The target is a DUF2931 family protein from Aeromonas.

Target sequence: MQFRWISLSLLMFALLGCSSKGMANSQNTMDWRYMVGTNADRIWNSKTNFYREGKPIHGAESGVVTVVSEDYLKAKEFRWEIGKGRGVTNQPVPDQVKIEWVSFHDKKRYGITLKLPVDIGTQMAQRYLISNGKKREETQRNVIAVGMAPGGYVEVFLTQYNVKPDILLVRGLAHEVTDDYYDLKIPLARQYQERWAAFDKDFSVAYQKYPIPMGMDWAPVMDAYRAAQAKTDTNPVN

Starting minibinder sequence: GVYEFDFTKPNEILMEHMKSQGDKDELFNLVAEGELDEAKELLKKTPGMTDDDVDEVMDAINKNHLDDVLFFLDFIRR

All structures and outcomes here come from computational prediction and scoring of the interface, and none is confirmed by experiment.

## Candidate 1: p.Phe5Ala

The mutation p.Phe5Ala removes an aromatic ring from the binder's first strand. Phe5 lies against target Met35, Lys84, Gly85 and Arg86, and shares a backbone hydrogen bond with Gly85.

The candidate ranks far lower than the starting design, which remains the template, the design on which further mutations are made. The prediction cannot place this variant reliably on the target. Alanine can make the same backbone bond, so the likely cause is the loss of side-chain packing.

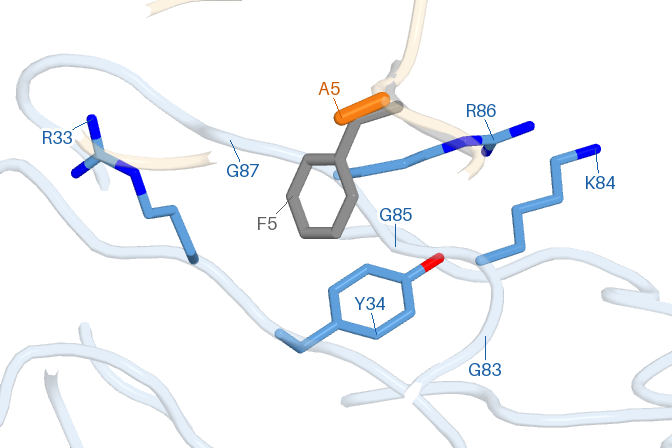
The p.Phe5Ala variant laid onto the starting pose near target Lys84, Gly85 and Arg86, with the old side chain gray, the new one orange and target residues blue. Dashes in these pictures mark polar contacts in a single prediction; a bond that most other predictions lack is treated as absent in the text.

## Candidate 2: p.Phe28Asp and p.Asp67Gln

Both mutations alter neighbors of target Tyr161. Binder Phe28, in helix 2, rests against it, while Asp67, in helix 5, both touches it and hydrogen bonds to it.

This candidate is expected to be a much weaker binder than the template and is set aside. Asp28 has no stable contact with the target, and Gln67 bonds to target Arg33 instead. Binder Phe7 and Asn11 also lose target Ile82. Replacing a ring with a charge beside the tyrosine may be costly, but the two effects are not separated.

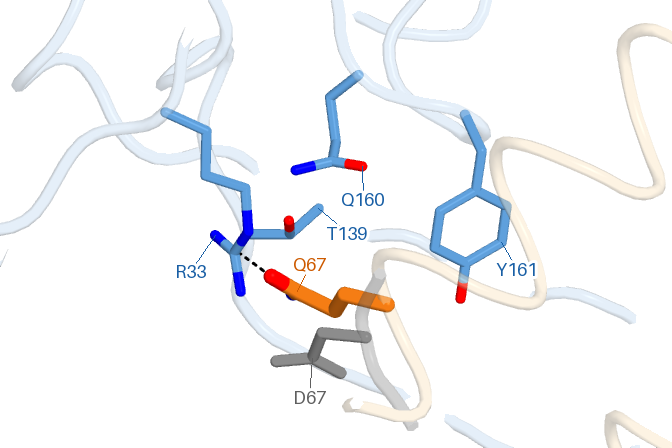
The site of p.Asp67Gln, with target Arg33, Gln160 and Tyr161.

## Candidate 3: p.Arg78Met

Here methionine replaces the binder's C-terminal arginine. Arg78 hydrogen bonds to target Thr159 and Tyr225, forms a salt bridge with Asp166, and lies against the similarly charged Lys164.

The variant scores far below the template and is dropped. No reliable binding arrangement emerges. Methionine cannot reproduce the arginine's polar interactions, but without a dependable structure it is unclear whether their loss or the methionine itself is responsible.

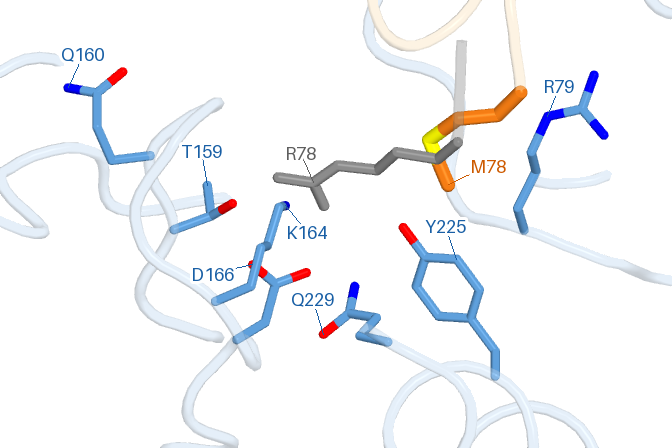
The site of p.Arg78Met, with target Thr159, Asp166 and Tyr225.

## Candidate 4: p.Asp6Glu and p.Phe75His

One mutation lengthens binder Asp6, a strand residue touching target Lys84. The other puts histidine in place of Phe75, which reaches from helix 5 into a hydrophobic patch of target Met35, Trp80, Ile82 and Phe157.

The pair ranks far worse, and the template stands. Glu6 gains a salt bridge with target Lys84. His75 bonds to the backbone of target Trp80 but keeps its packing only with Ile82. A smaller, more polar ring probably suits this patch poorly, although neither mutation is tested alone.

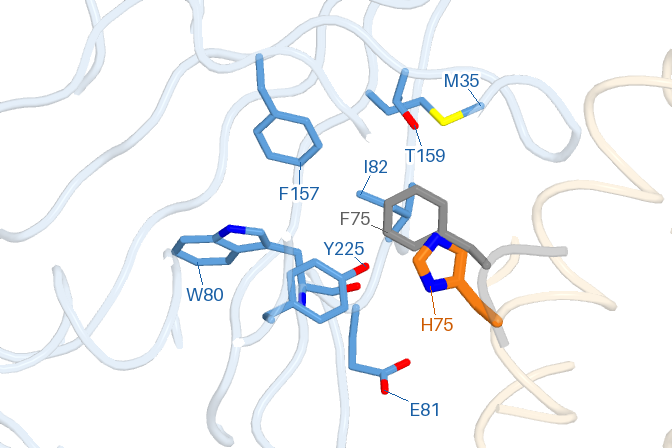
The site of p.Phe75His, with target Met35, Trp80, Ile82 and Phe157.

## Candidate 5: p.Glu12Gly

In helix 1 of the binder, p.Glu12Gly removes a side chain that leans on target Val67.

The result is far inferior by the score and is not kept. Gly12 only grazes the valine. Binder Phe7 and Asn11 lose target Ile82, and binder Asp67 loses its hydrogen bond to target Tyr161. Glycine tends to destabilize helices, which may explain why the changes extend beyond one contact.

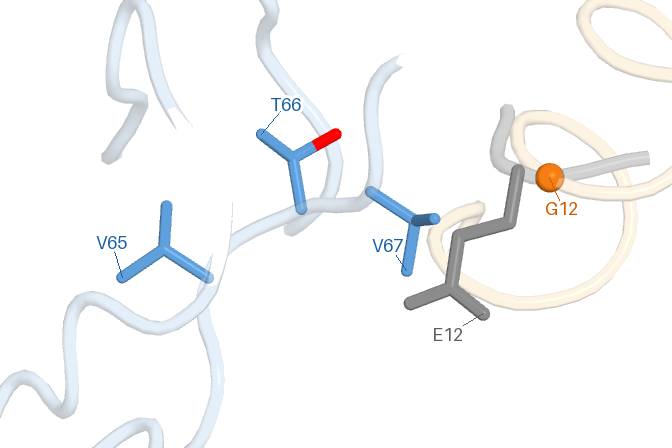
The site of p.Glu12Gly, with target Val65, Thr66 and Val67.

## Candidate 6: p.Glu16Lys

One turn further along helix 1, p.Glu16Lys reverses a charge. Binder Glu16 has no consistent contact with the target.

This candidate ranks higher and becomes the template. Lys16 has no consistent partner on the target either, and binder Asp68 stops packing against target Arg33. The contacts do not explain the gain; longer-range electrostatics or an effect within the binder may contribute.

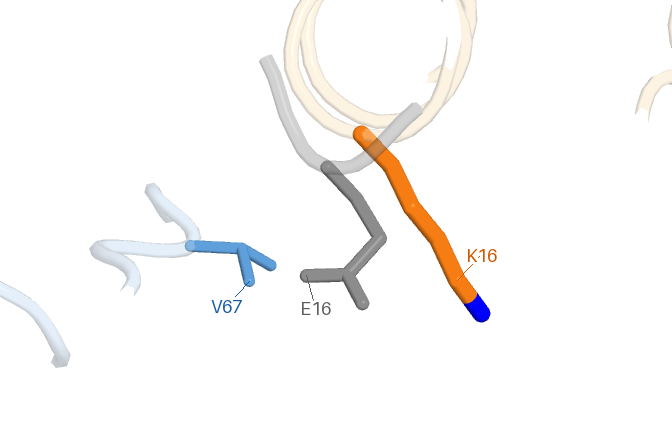
The site of p.Glu16Lys, with target Val67.

## Candidate 7: p.Phe5Met and p.Met15Arg

Binder Phe5, lying over target Met35 and the strand from Lys84 to Arg86, becomes methionine. In helix 1, Met15, which touches target Arg79 and Glu81, becomes arginine.

The candidate is expected to be a stronger binder, and both mutations join Lys16 in the template. Met5 keeps the backbone bond to target Gly85 and packs with Arg33, Met35, Gly85 and Arg86. Arg15 retains both of its target neighbors and adds a salt bridge to Glu81, despite the nearby positive charge of Arg79. Methionine plausibly supplies the nonpolar bulk that alanine lacks, and the salt bridge may help, but the gain belongs to the pair.

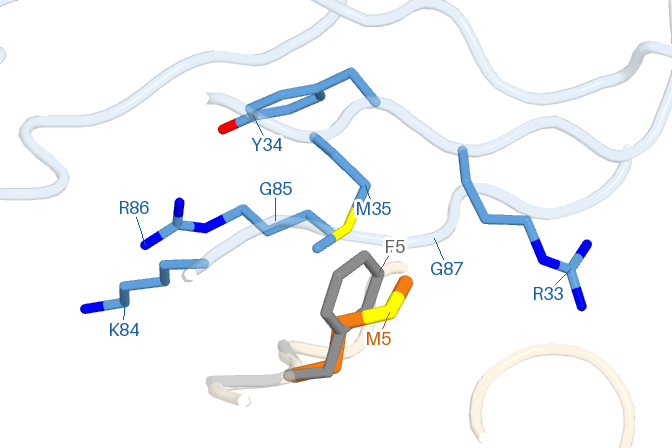
The site of p.Phe5Met, with target Arg33, Met35, Gly85 and Arg86.

## Candidate 8: p.Thr8Leu

The mutation p.Thr8Leu places a larger, nonpolar side chain at the start of binder helix 1, where Thr8 touches target Val65.

The candidate ranks about level with the template, so threonine stays. Leu8 reaches target Val64, Gly83 and Lys84 as well as Val65. Wider contact brings no evident benefit here, for reasons the contacts do not reveal.

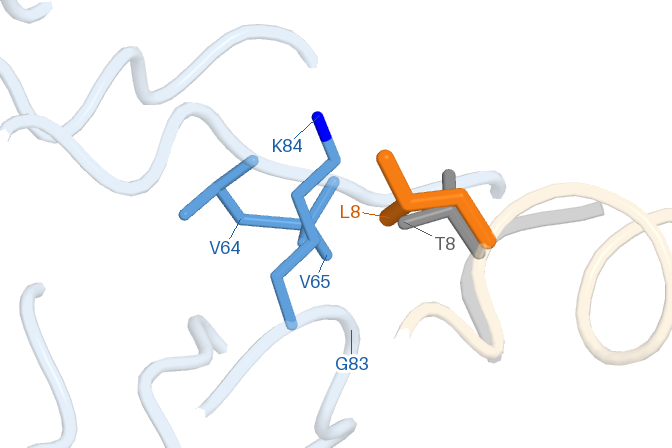
The site of p.Thr8Leu, with target Val64, Val65, Gly83 and Lys84.

## Candidate 9: p.Phe71Val

In binder helix 5, p.Phe71Val shrinks a side chain that contacts target Met35, Ile82, Val143, Thr159 and Gln160.

The variant scores above the template and replaces it. Of those target residues, Val71 keeps only Met35 and Gln160, while binder Asp68 now also touches Met35. One interpretation is that the smaller hydrophobic group lets the helix settle more comfortably. Touching many residues does not necessarily mean fitting well.

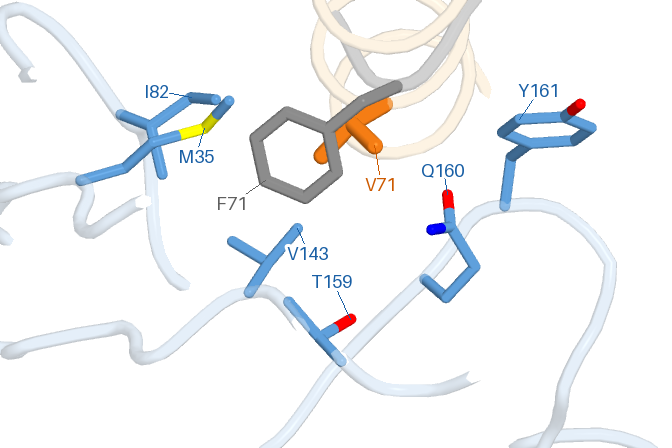
The site of p.Phe71Val, with target Met35, Ile82, Val143 and Gln160.

## Candidate 10: p.Asn29Asp and p.Thr50Ser

These mutations add a negative charge to binder helix 2 and remove a methyl group from a loop. Neither Asn29 nor Thr50 engages the target consistently.

The ranking is essentially unchanged, and neither is carried forward. Asp29 and Ser50 likewise make no lasting contact, as fits modest substitutions outside the interface.

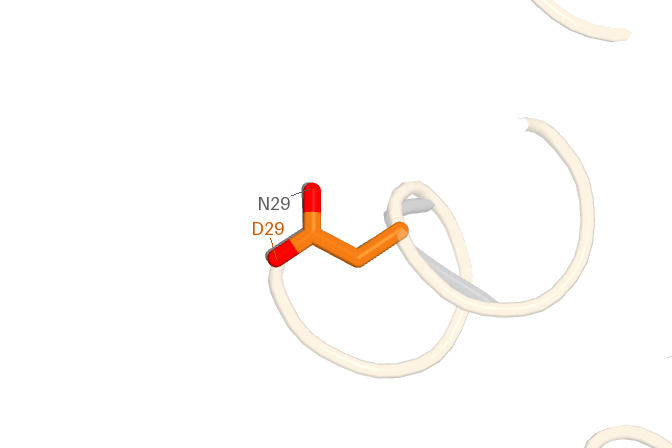
The site of p.Asn29Asp, with no target residue near enough to be drawn.

## Candidate 11: p.Tyr3Phe

The mutation p.Tyr3Phe removes a hydroxyl from the binder's first strand. In the template, Tyr3 rests on target Gly87, and their backbones share a hydrogen bond.

The candidate scores about the same, and tyrosine is retained. Phe3 preserves both interactions and adds packing with target Arg33, while binder Glu12 loses target Val67. The hydroxyl appears dispensable, which is reasonable when the hydrogen bond comes from the main chain.

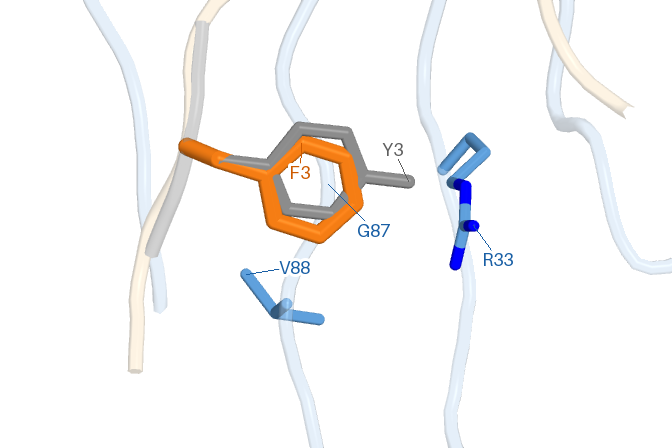
The site of p.Tyr3Phe, with target Arg33, Gly87 and Val88.

## Candidate 12: p.Asp74Leu

On binder helix 5, p.Asp74Leu trades an acid for a hydrophobic group. Asp74 sits against target Tyr161 and forms a salt bridge with target Lys164.

This variant is expected to be a far weaker binder and is discarded. Leu74 still touches the tyrosine but cannot pair with the lysine. Binder Asp67 also loses its hydrogen bond to target Tyr161, and binder Phe72 loses target Ile82. The missing charge is the likely cause, and a new salt bridge from binder Asp6 to target Lys84 does not compensate.

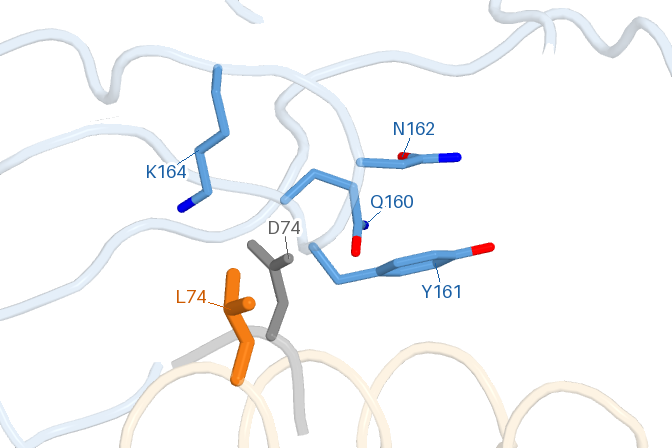
The site of p.Asp74Leu, with target Tyr161, Asn162 and Lys164.

## Candidate 13: p.Phe7Glu and p.Leu70Tyr

Binder Phe7, a loop residue whose backbone bonds to target Gly83, becomes glutamate. Leu70, which meets target Tyr161 from helix 5, becomes tyrosine.

The combination ranks far below the template, which is kept. Its position on the target is too uncertain for new contacts to be assigned. A charge at position 7 might disturb the binder's own packing, or the larger ring at 70 might crowd the interface, and this result cannot distinguish the two.

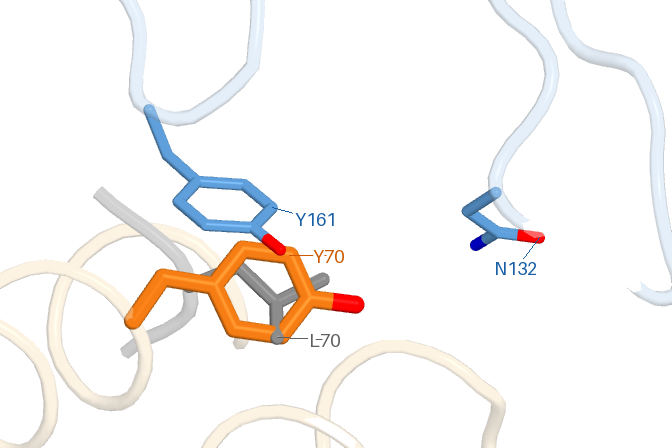
The site of p.Leu70Tyr, with target Asn132 and Tyr161.

## Candidate 14: p.Val2Pro and p.Asp67Ala

Proline replaces binder Val2, a strand residue touching target His58. Alanine replaces Asp67, the helix 5 residue that contacts and hydrogen bonds to target Tyr161.

The candidate is comparable by the score, leaving the template as it is. Pro2 only brushes target His58 and Gly87, and Ala67 has similarly faint contact with target Arg33, Gln160 and Tyr161. Binder Gly1 loses its backbone bond to target Thr89. Unless the mutations offset each other, the lost interactions seem to matter little in this template.

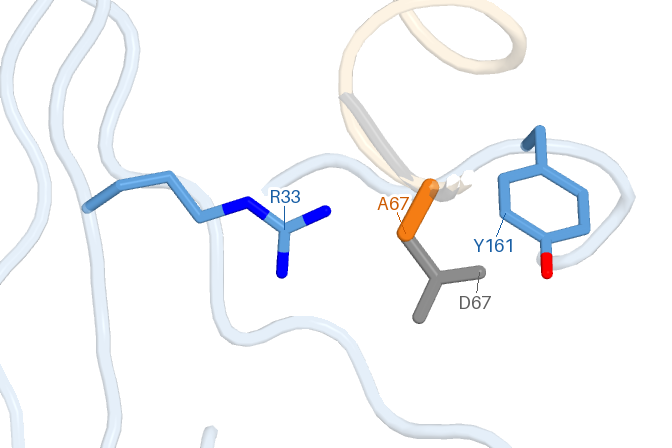
The site of p.Asp67Ala, with target Arg33 and Tyr161.

## Candidate 15: p.Arg78Gly

The mutation p.Arg78Gly deletes the binder's terminal side chain. In the template, Arg78 still bonds to target Thr159 and Tyr225 and pairs with Asp166, close to the positive Lys164.

The variant ranks roughly equal to the template and is not adopted. Gly78 makes no persistent target contact, so the arginine's interactions appear unnecessary here. The large drop with methionine may therefore reflect that particular side chain, or a starting design less able to tolerate the loss.

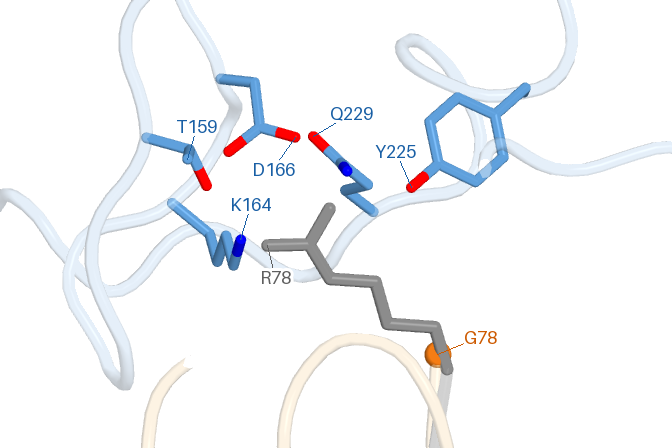
The site of p.Arg78Gly, with target Thr159, Lys164, Asp166 and Tyr225.

## The best design and what the predictions favor

Candidate 9 is the best design overall and ranks far higher than the start. It carries p.Phe5Met, p.Met15Arg, p.Glu16Lys and p.Phe71Val.

Final sequence: GVYEMDFTKPNEILRKHMKSQGDKDELFNLVAEGELDEAKELLKKTPGMTDDDVDEVMDAINKNHLDDVLVFLDFIRR

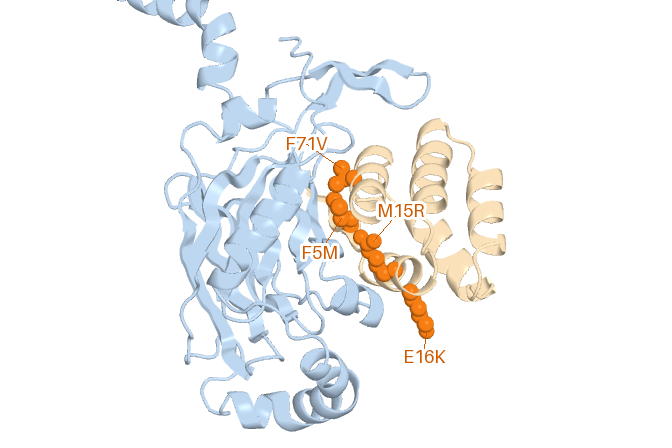
The whole final complex, with the target pale blue, the binder pale orange and the side chains that differ from the start as orange spheres.

The predictions favor a binder whose N-terminal segment pairs with the target backbone at Gly83, Gly85 and Gly87. Binder position 5 calls for a substantial nonpolar side chain, methionine or phenylalanine, while position 3 accepts tyrosine or phenylalanine. In helix 1, glutamate is preferred to glycine at 12, and lysine to glutamate at 16. Arg15, facing target Glu81, is favored in combination with binder Met5.

On binder helix 5, the preferred pattern is a compact hydrophobic residue at 71 against target Met35, an acid at 74 opposite target Lys164, and probably a nonpolar ring at 75 beside target Trp80, Ile82 and Phe157.

The predictions argue against alanine at binder position 5, glycine at 12 and leucine at 74. Methionine at 78 fares poorly in the starting design, although glycine there is tolerated in the final one. Binder Phe7, Phe28, Leu70 and Phe75 are prudent to keep, with the caution that the evidence for each comes from paired mutations.